# Antibody edits against a helical face of GreA

The antibody covers a helical, highly charged surface of GreA, a bacterial transcription elongation factor. An arginine-rich patch lies mostly under the light chain. The heavy chain covers a run of glutamates and, on a neighbouring helix, a group of alanines beside a histidine.

Target sequence: MKKNYLSKEGYERLDNELRDLKTRGRREIAEEIAEARAKGDLSENAEYDAAKEAQGHLESRIAELENTLATSSIIDEKNIDDTKAYLLSTVTILNHNTNKEMQYTLVSKDEADFKAKKISVDSPIGQAILGKEVGDVVEADVPAGKLKLEIKKIERR

Starting antibody Fv: VH: QVQLVQSGAEVKKPGASVKVSCKASGYTFTDGTMHWVRQAPGQGLEWMGRIRPEYGLTKYAPRLQDRVTMTRDTSTSTVYMELSSLRSEDTAVYYCARLTSPTPDYWGQGTTVTVSS VL: DVVMTQSPLSLPVTLGQPASISCKSSQSLLDDDGDNDLNWFQQRPGQSPRRLIYWASRRDSGVPDRFSGSGSGTDFTLKISRVEAEDVGVYYCMQERHKYPTFGQGTRLEIK

The two are predicted to dock like this:
């Protein structure tokens, strides 16, 4: 649904973290749980409770990383394809519903300013055109309905 | 940026205890594990133990487990290592370190502890 | 304890020449994903240690590509393709596959 972009180095860093957590991380937590369990009554064992809480957070981080990696696209910053719309691209689009062209610059959510023609990459239009190139026709689901947009030009400062 | 800042040098007599602090900044303190490593003069590195700051879970090197205690204070982002029943062979530089593959490691500046009569 | 044995313990090298440091583990360091839980650290004179290599062969960020790690199971090697003056220091291998981490005894690299 929502497109996430990572550098090649960023993706590799997260993938390596995930591999570490699934091997060394799980092994160490399992050892800590086993050591706590060996110390007696589990119903009054604060060390066991702490180890189980740590296990829960470990598994939550693993799930988060798995989802991030599964839903992200890799951008090679050294070989950015200037033919595609990305953050800081200025895109001219033809609205097929009105037959009018409009121009927007893709920015982060915090920098969005409709009067300045800056739309968030997280907006429905921003998400629809992100990663696309000239000639692509896309649909954006906005509150007023579905827009059919054609990318006519992509510029980058 | 990640910084680990340790408490200052200490001189102790045999039989005393020492408590070294390590204040972390520039990352979420409860993420990951903090290690303690020491180095006697002219000697190699010796792993002492680790602590998970989130819940205070510890694991110690077997040779030190009777004398070492590691704690943390999450409100000040600080870990502590206490070594009791000090001996002359405990004279060393003591480091805290964040050792997490694949993220870069970070080390404190070291704390010199001298045990002499 | 998993014993980590380094050789040589003292390594004089001419500037610009290669250097090679061996580390042997008393137990296999191979994990379930096929990675070896073996790290290499550098400690320059008067400084804290710094990791160079993790998982036997992966360079940390900012480590020059003249450093490389290789090996699997119990036998590992750190290589410096061309020694520079800043490479003077002590190099340690460390395993974190078993129970608790253990270091090798260190290899002192010197410029002769």
């Amino acid at each position: 649904m929502k497109k996430n972009y990572l550098s090649k180095e960023g993706y590799e860093r997260l993938d390596n973290e995930l591999r570490d957590l699934k091997t060394r991380g799980r092994r160490e937590i399992a050892e800590e749980i086993a050591e706590a369990r060996a110390k007696g009554d589990l119903s009054e064992n604060a060390e066991y409770d702490a180890a189980k809480e740590a296990q829960g957070h470990l598994e939550s981080r693993i799930a988060e990383l798995e989802n991030t990696l599964a839903t992200s696209s890799i951008i090679d910053e050294k070989n950015i394809d200037d033919t595609k719309a990305y953050l800081l691209s200025t895109v001219t689009i033809l609205n097929h519903n009105t037959n009018k062209e409009m121009q927007y610059t893709l920015v982060s959510k915090d920098e969005a300013d409709f009067k300045a023609k800056k739309i968030s990459v997280d907006s429905p239009i921003g998400q629809a055109i992100l990663g696309k190139e000239v000639g692509d026709v896309v649909e954006a689901d906005v509150p007023a309905g579905k827009l059919k947009l054609e990318i006519k030009k992509i510029e980058r400062r | 940026q990640v910084q680990l800042v340790q408490s200052g040098a200490e001189v102790k007599k045999p039989g005393a205890s020492v408590k070294v602090s390590c204040k972390a900044s520039g990352y979420t303190f409860t993420d990951g594990t903090m290690h303690w490593v020491r180095q006697a003069p002219g000697q190699g590195l010796e792993w002492m133990g680790r602590i998970r700051p989130e819940y205070g879970l510890t694991k110690y090197a077997p040779r030190l487990q009777d004398r070492v205690t590691m704690t943390r204070d999450t409100s000040t982002s600080t870990v502590y290592m206490e070594l009791s029943s000090l001996r002359s062979e405990d004279t060393a530089v003591y480091y805290c370190a964040r050792l997490t593959s694949p993220t870069p490691d970070y080390w404190g500046q070291g704390t010199t502890v001298t045990v002499s009569s | 304890d998993v014993v980590m044995t380094q050789s040589p313990l003292s390594l004089p090298v001419t500037l610009g020449q290669p250097a090679s440091i061996s580390c042997k583990s008393s137990q296999s360091l191979l994990d379930d994903d096929g990675d070896n839980d073996l790290n290499w650290f550098q400690q320059r004179p008067g400084q804290s240690p710094r990791r160079l290599i993790y998982w036997a062969s992966r360079r940390d960020s900012g480590v020059p590509d003249r450093f490389s790690g290789s090996g699997s199971g119990t036998d590992f090697t750190l290589k410096i393709s061309r020694v520079e003056a800043e490479d003077v220091g002590v190099y340690y291998c460390m395993q974190e596959r078993h129970k608790y981490p253990t270091f090798g005894q260190g290899t002192r690299l010197e410029i002769k």

Binder residues are marked heavy or light and numbered sequentially along each chain, not by an antibody scheme. All structures and binding effects here are computed from modelled interfaces, not measured.

## Light D37E

Light D37E is likely to benefit binding relative to the starting design. Light Asp37, in CDR-L1, forms a salt bridge with target Arg27, and glutamate keeps that pairing. The charge is unchanged, so the extra methylene may let the carboxylate meet the arginine at a better distance or angle. This mutant becomes the working design.

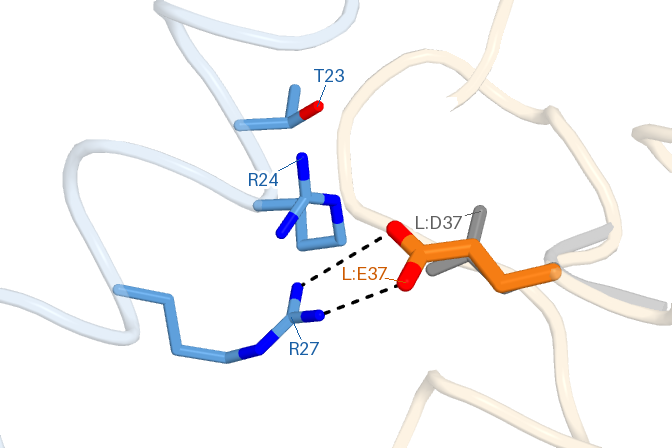
Light D37E beside target Thr23, Arg24 and Arg27, with the old side chain in gray, the new one in orange and target residues in blue. In every panel, a dashed line is a polar contact in that particular model; a bond that most other predictions lack is treated as absent in the text.

## Light R97E

For the light R97E mutant, predicted binding strength shrinks sharply. Light Arg97, in CDR-L3, has a backbone hydrogen bond with target Arg27, although their positive charges lie close together. Reversing the charge looks attractive on paper, yet the mutant has no reliably modelled binding position, so contacts cannot explain the loss. One possibility is that another acid is unwelcome beside light Glu96. The working design keeps arginine.

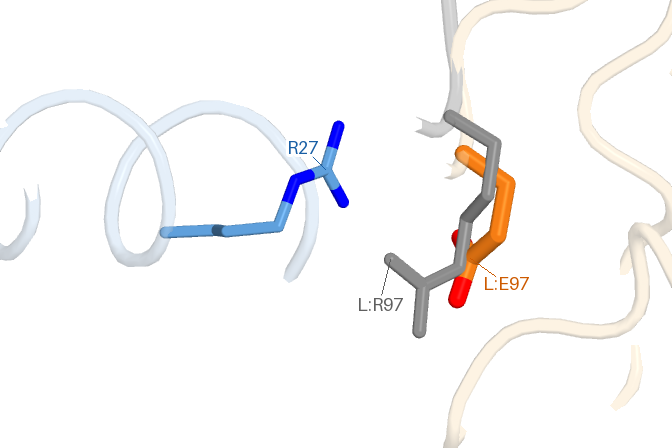
Light R97E beside target Arg27.

## Heavy R50K + light E37Q

The heavy R50K + light E37Q mutant's predicted affinity is lower than the working design's. Heavy Arg50, in CDR-H2, rests against target Glu28 and pairs with both Glu28 and Glu32, whereas lysine retains only the Glu28 salt bridge. Light Gln37 gives up the salt bridge to target Arg27 and merely grazes that residue and Arg24. Both edits remove charge pairing, and this mutant alone cannot apportion the loss. Neither is kept.

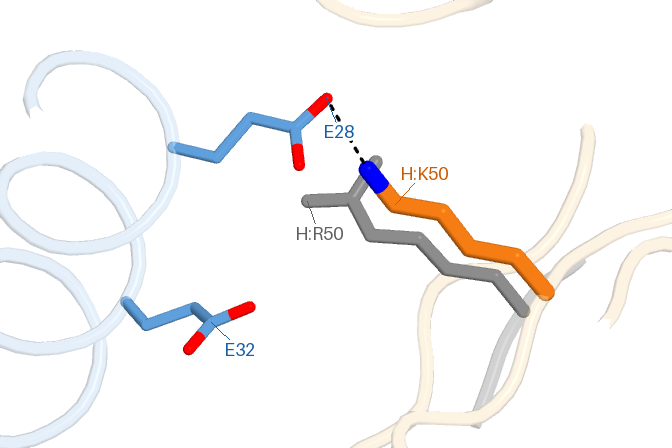
Heavy R50K beside target Glu28 and Glu32.

## Heavy Y55D

Once heavy Y55D is made, the binder is expected to grip the target far more loosely than the working design does. Heavy Tyr55, in CDR-H2, lays its ring across target Glu53, Ala54 and His57 and hydrogen-bonds to the histidine. With aspartate, no dependable complex emerges. Losing the broad ring and bringing a negative charge near target Glu53 could both contribute. Tyrosine stays.

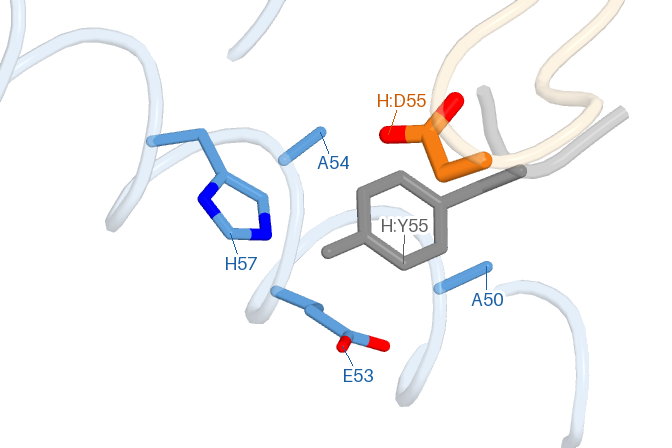
Heavy Y55D with target Ala50, Glu53, Ala54 and His57.

## Light D31N

Light D31N is predicted to be beneficial for binding relative to the working design. Light Asp31, in CDR-L1, only brushes target Thr23 and Arg27. Asparagine settles against Thr23 and forms a hydrogen bond with it. The amide is about the size of the carboxylate but can donate hydrogen bonds as well as accept them, which may suit the threonine hydroxyl better. The edit is carried forward.

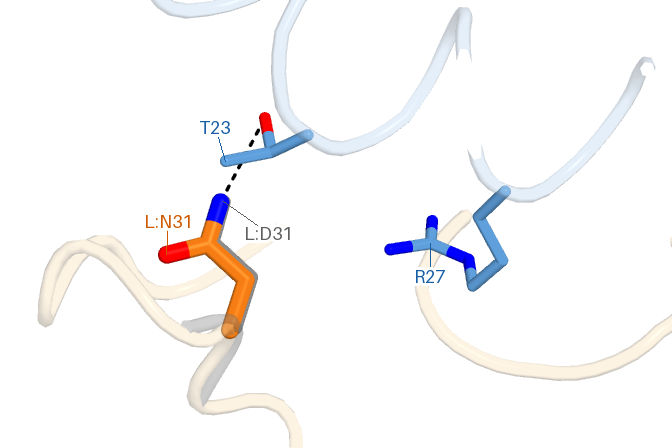
Light D31N beside target Thr23 and Arg27.

## Light E37H

For the light E37H mutant, computed binding strength falls steeply. The edit removes the carboxylate that pairs with target Arg27, and the antibody can no longer be placed on the target with confidence. Histidine is mostly neutral and has a rigid ring, so it may be unable to make a substitute charge pair on this part of the surface. Light Glu37 remains.

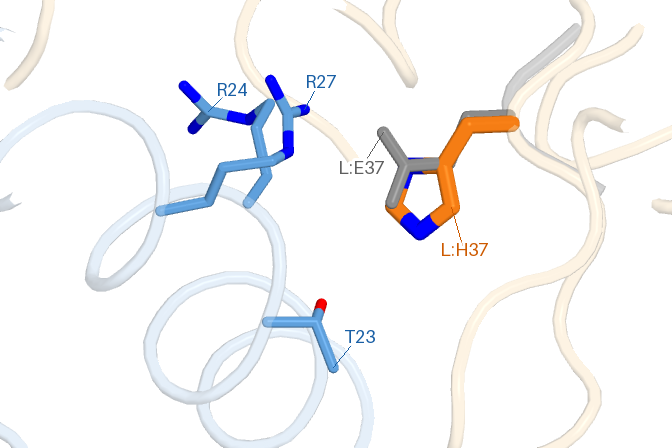
Light E37H with target Thr23, Arg24 and Arg27.

## Heavy P102V + light D33L

In the model, the heavy P102V + light D33L mutant's affinity is higher than the working design's. In CDR-H3, heavy Pro102 lies against target Asn16, Glu17 and Asp20, and valine keeps the contacts with Asn16 and Glu17. In CDR-L1, light Asp33 touches target Thr23, while leucine covers both Thr23 and Arg19 and adds a backbone hydrogen bond with Arg19.

Nearby, heavy Ser101 now meets target Asp20 and hydrogen-bonds to it. Light Arg58 no longer sits close to the like charge of target Arg19, though heavy Glu54 loses its packing against target His57. Leucine may suit the nonpolar parts of threonine and arginine, and removing proline may let the heavy loop adjust. The gain belongs to the pair, and both edits join the working design.

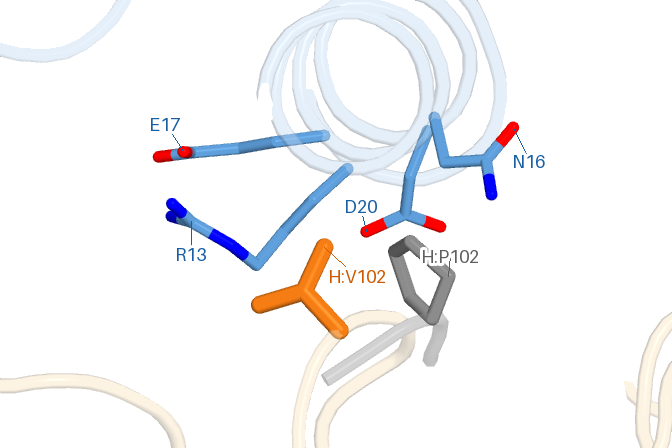
Heavy P102V with target Arg13, Asn16, Glu17 and Asp20.

## Light R97M

With light R97M, the binder is expected to grip the target about as tightly as the working design does. Methionine preserves the backbone hydrogen bond with target Arg27 and replaces the close approach of positive charges with packing. That this brings no clear gain suggests the repulsion costs little and the backbone contact matters more. The edit is not adopted.

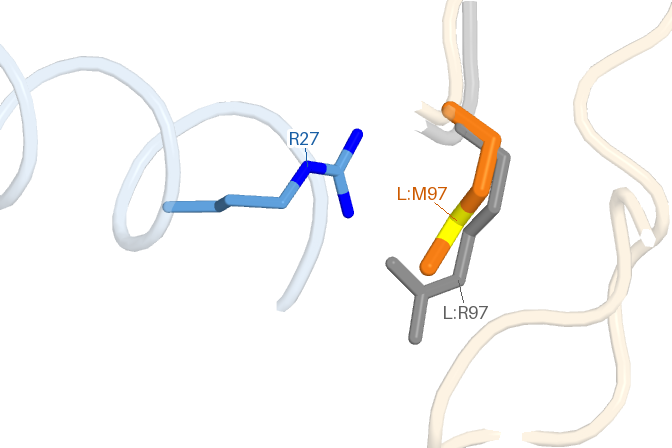
Light R97M beside target Arg27.

## Heavy E54Q + light R58N

Heavy E54Q + light R58N is likely neutral for binding relative to the working design. Heavy Glu54, in CDR-H2, hydrogen-bonds to target His57, which glutamine hardly reaches. Light Arg58, in CDR-L2, hydrogen-bonds to target Asn16, while the shorter asparagine finds no lasting partner.

Heavy Tyr55 also loses contact with target Ala50, and light Glu96 loses its packing and salt bridge with target Arg24. These interactions appear dispensable, perhaps because water readily replaces the polar ones. Neither edit is retained.

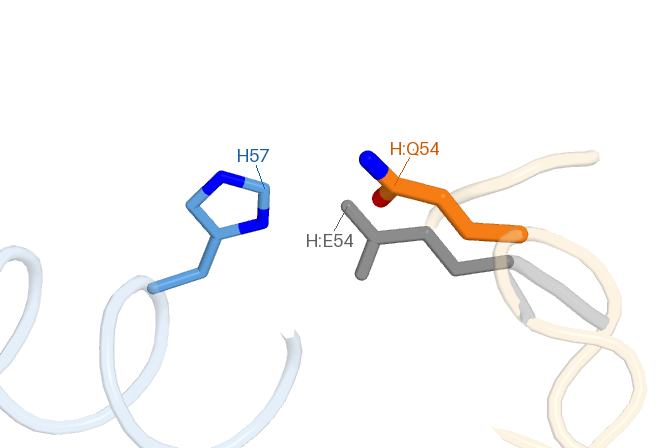
Heavy E54Q beside target His57.

## Heavy Y55F + light R97K

For the heavy Y55F + light R97K mutant, predicted binding strength persists. Heavy Phe55 lacks the hydrogen bond to target His57 but still covers Ala50, Glu53, Ala54 and His57. Light Lys97 keeps the backbone hydrogen bond with target Arg27 without bringing the like charges close. Set beside heavy Y55D, this suggests that the ring matters more than its hydroxyl, although the paired edits could offset each other. The working design is unchanged.

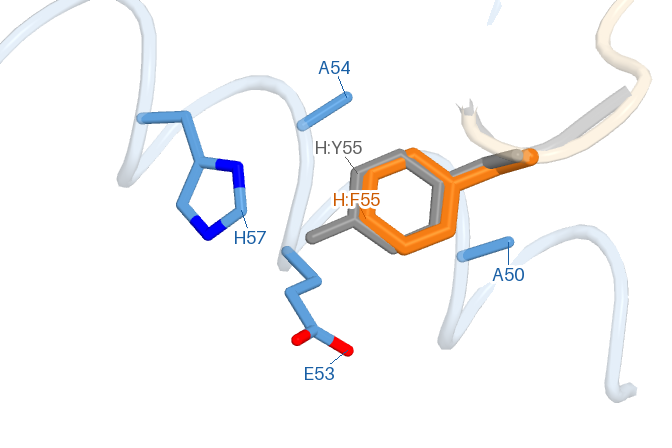
Heavy Y55F with target Ala50, Glu53, Ala54 and His57.

## Light E96D

The light E96D mutant's modelled affinity is about the same as the working design's. Light Glu96, in CDR-L3, leans on target Arg24 and forms a salt bridge with it. The shorter aspartate loses both interactions but retains the backbone hydrogen bond with target Arg27. Heavy Tyr55 also stops resting on target His57. Again the Arg24 salt bridge seems to add little, and the edit is set aside.

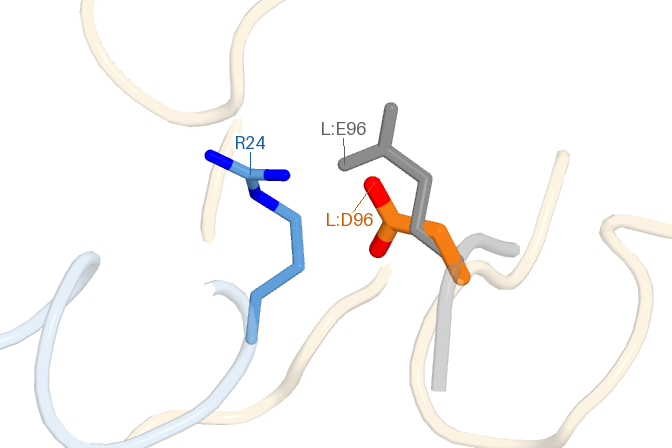
Light E96D beside target Arg24.

## Heavy R50K

Once heavy R50K is made alone, the binder is predicted to hold the target about as tightly as the working design does. Lysine keeps the salt bridge to target Glu28 but loses the packing there and the bridge to Glu32. Heavy Lys59 switches from target Glu35 to Glu31, while packing lapses between heavy Tyr55 and target His57, and between light Glu96 and target Arg24.

This tolerance points to light E37Q as the likelier cause of the earlier paired loss, though the working design has changed since then. Heavy Arg50 stays.

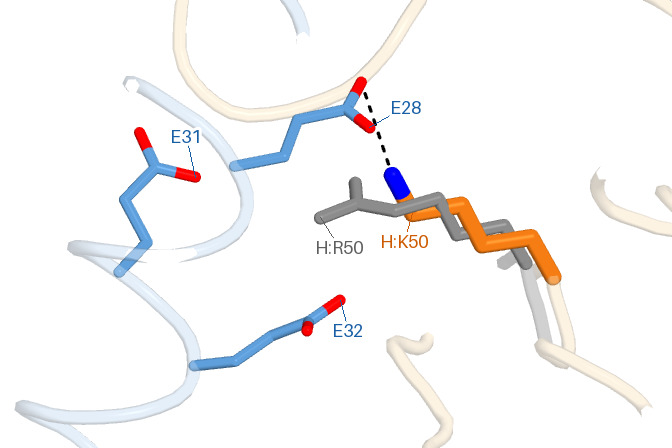
Heavy R50K with target Glu28, Glu31 and Glu32.

## Heavy T100R

Heavy T100R is predicted to be neutral for binding relative to the working design. Heavy Thr100, in CDR-H3, makes only glancing contact with target Arg24, and arginine forms no consistent contact at all. The side chain probably has room to point away from the interface, so its added size and charge count for little. Threonine is retained.

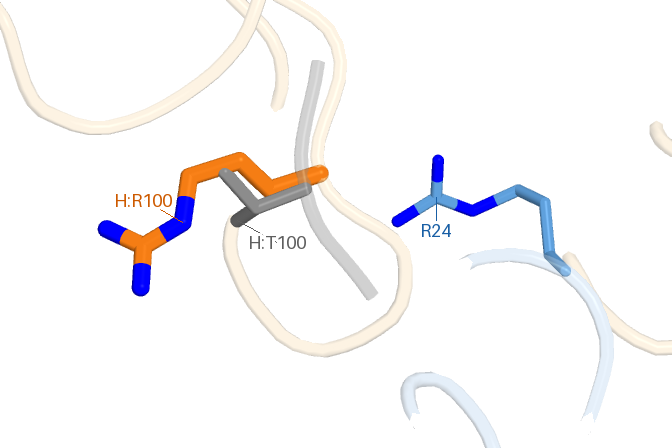
Heavy T100R beside target Arg24.

## Light E37R

For the light E37R mutant, computed binding strength holds roughly steady. The salt bridge with target Arg27 disappears, but light Arg37 pairs with target Asp20 instead, while lying near the positive charge of Arg24.

The interface also shifts elsewhere. Target Glu31 gains a salt bridge from heavy Lys59 and contact from light Lys99. Against that, light Arg58 approaches the like charge of target Arg19, heavy Arg50 loses packing with target Glu28, and heavy Tyr55 loses its packing and hydrogen bond with target His57. These changes may balance. With both charges available on the target, a long side chain of either sign can apparently find a partner. The working design keeps glutamate.

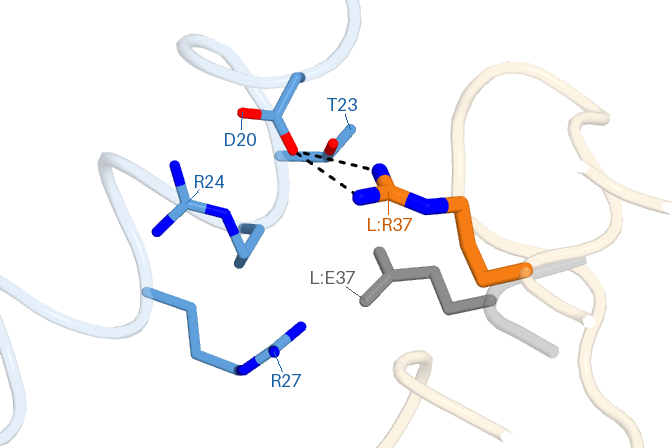
Light E37R with target Asp20, Thr23, Arg24 and Arg27.

## Heavy E54R + light E96Y

The heavy E54R + light E96Y mutant's predicted affinity is higher than the working design's. Heavy Arg54 gives up glutamate's hydrogen bond to target His57 and only skims that residue. Light Tyr96 loses the salt bridge to target Arg24 but still lies against it and keeps the backbone hydrogen bond with Arg27. Heavy Lys59 gains a salt bridge to target Glu31, and heavy Tyr55 leaves target Ala50.

The contacts do not clearly explain the gain. An aromatic ring can sit favorably against arginine, and a more positive CDR-H2 may suit the acidic surface opposite, but neither edit is tested alone. Both are kept.

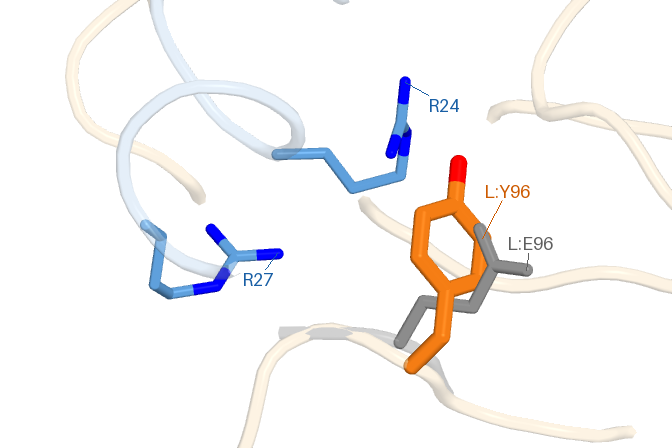
Light E96Y beside target Arg24 and Arg27.

## The final design

The best design combines heavy E54R + P102V with light D31N + D33L + D37E + E96Y. It is predicted to bind far better than the start, and its interface is modelled with confidence.

Final antibody Fv: VH: QVQLVQSGAEVKKPGASVKVSCKASGYTFTDGTMHWVRQAPGQGLEWMGRIRPRYGLTKYAPRLQDRVTMTRDTSTSTVYMELSSLRSEDTAVYYCARLTSVTPDYWGQGTTVTVSS VL: DVVMTQSPLSLPVTLGQPASISCKSSQSLLNDLGDNELNWFQQRPGQSPRRLIYWASRRDSGVPDRFSGSGSGTDFTLKISRVEAEDVGVYYCMQYRHKYPTFGQGTRLEIK

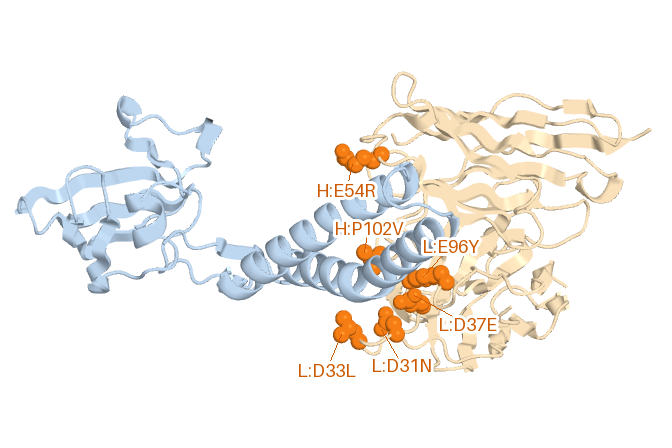
The whole final complex, with the target in pale blue, the binder in pale orange and side chains that differ from the start as orange spheres.

## What the predictions favor against GreA

Opposite target Glu28, Glu31 and Glu32, the predictions favor basic side chains at heavy 50, 52 and 59. Only heavy 50 is varied among these, and it tolerates lysine. The alanine-rich helix takes nonpolar contact from heavy Leu57 and an aromatic ring at heavy 55, whose hydroxyl appears optional.

Around target Asn16, Arg19, Asp20 and Thr23, the favored design mixes packing with hydrogen bonds. It has a neutral amide at light 31 and, as a pair, light Leu33 and heavy Val102, supported by light Trp55, light Asp35 and heavy Ser101. Target Arg27 is held by light Glu37 and by backbone hydrogen bonds with light 96 and 97. Light 37 does best with a long, charged side chain, either glutamate or arginine. Light Tyr96 is favored together with heavy Arg54, while heavy 100 and light 58 appear permissive.

The predictions argue against aspartate at heavy 55, glutamate at light 97, and histidine or probably glutamine at light 37. They give no support to simply adding acids opposite the target's arginines: the favored light chain keeps selected salt bridges and surrounds them with neutral side chains that pack or form hydrogen bonds.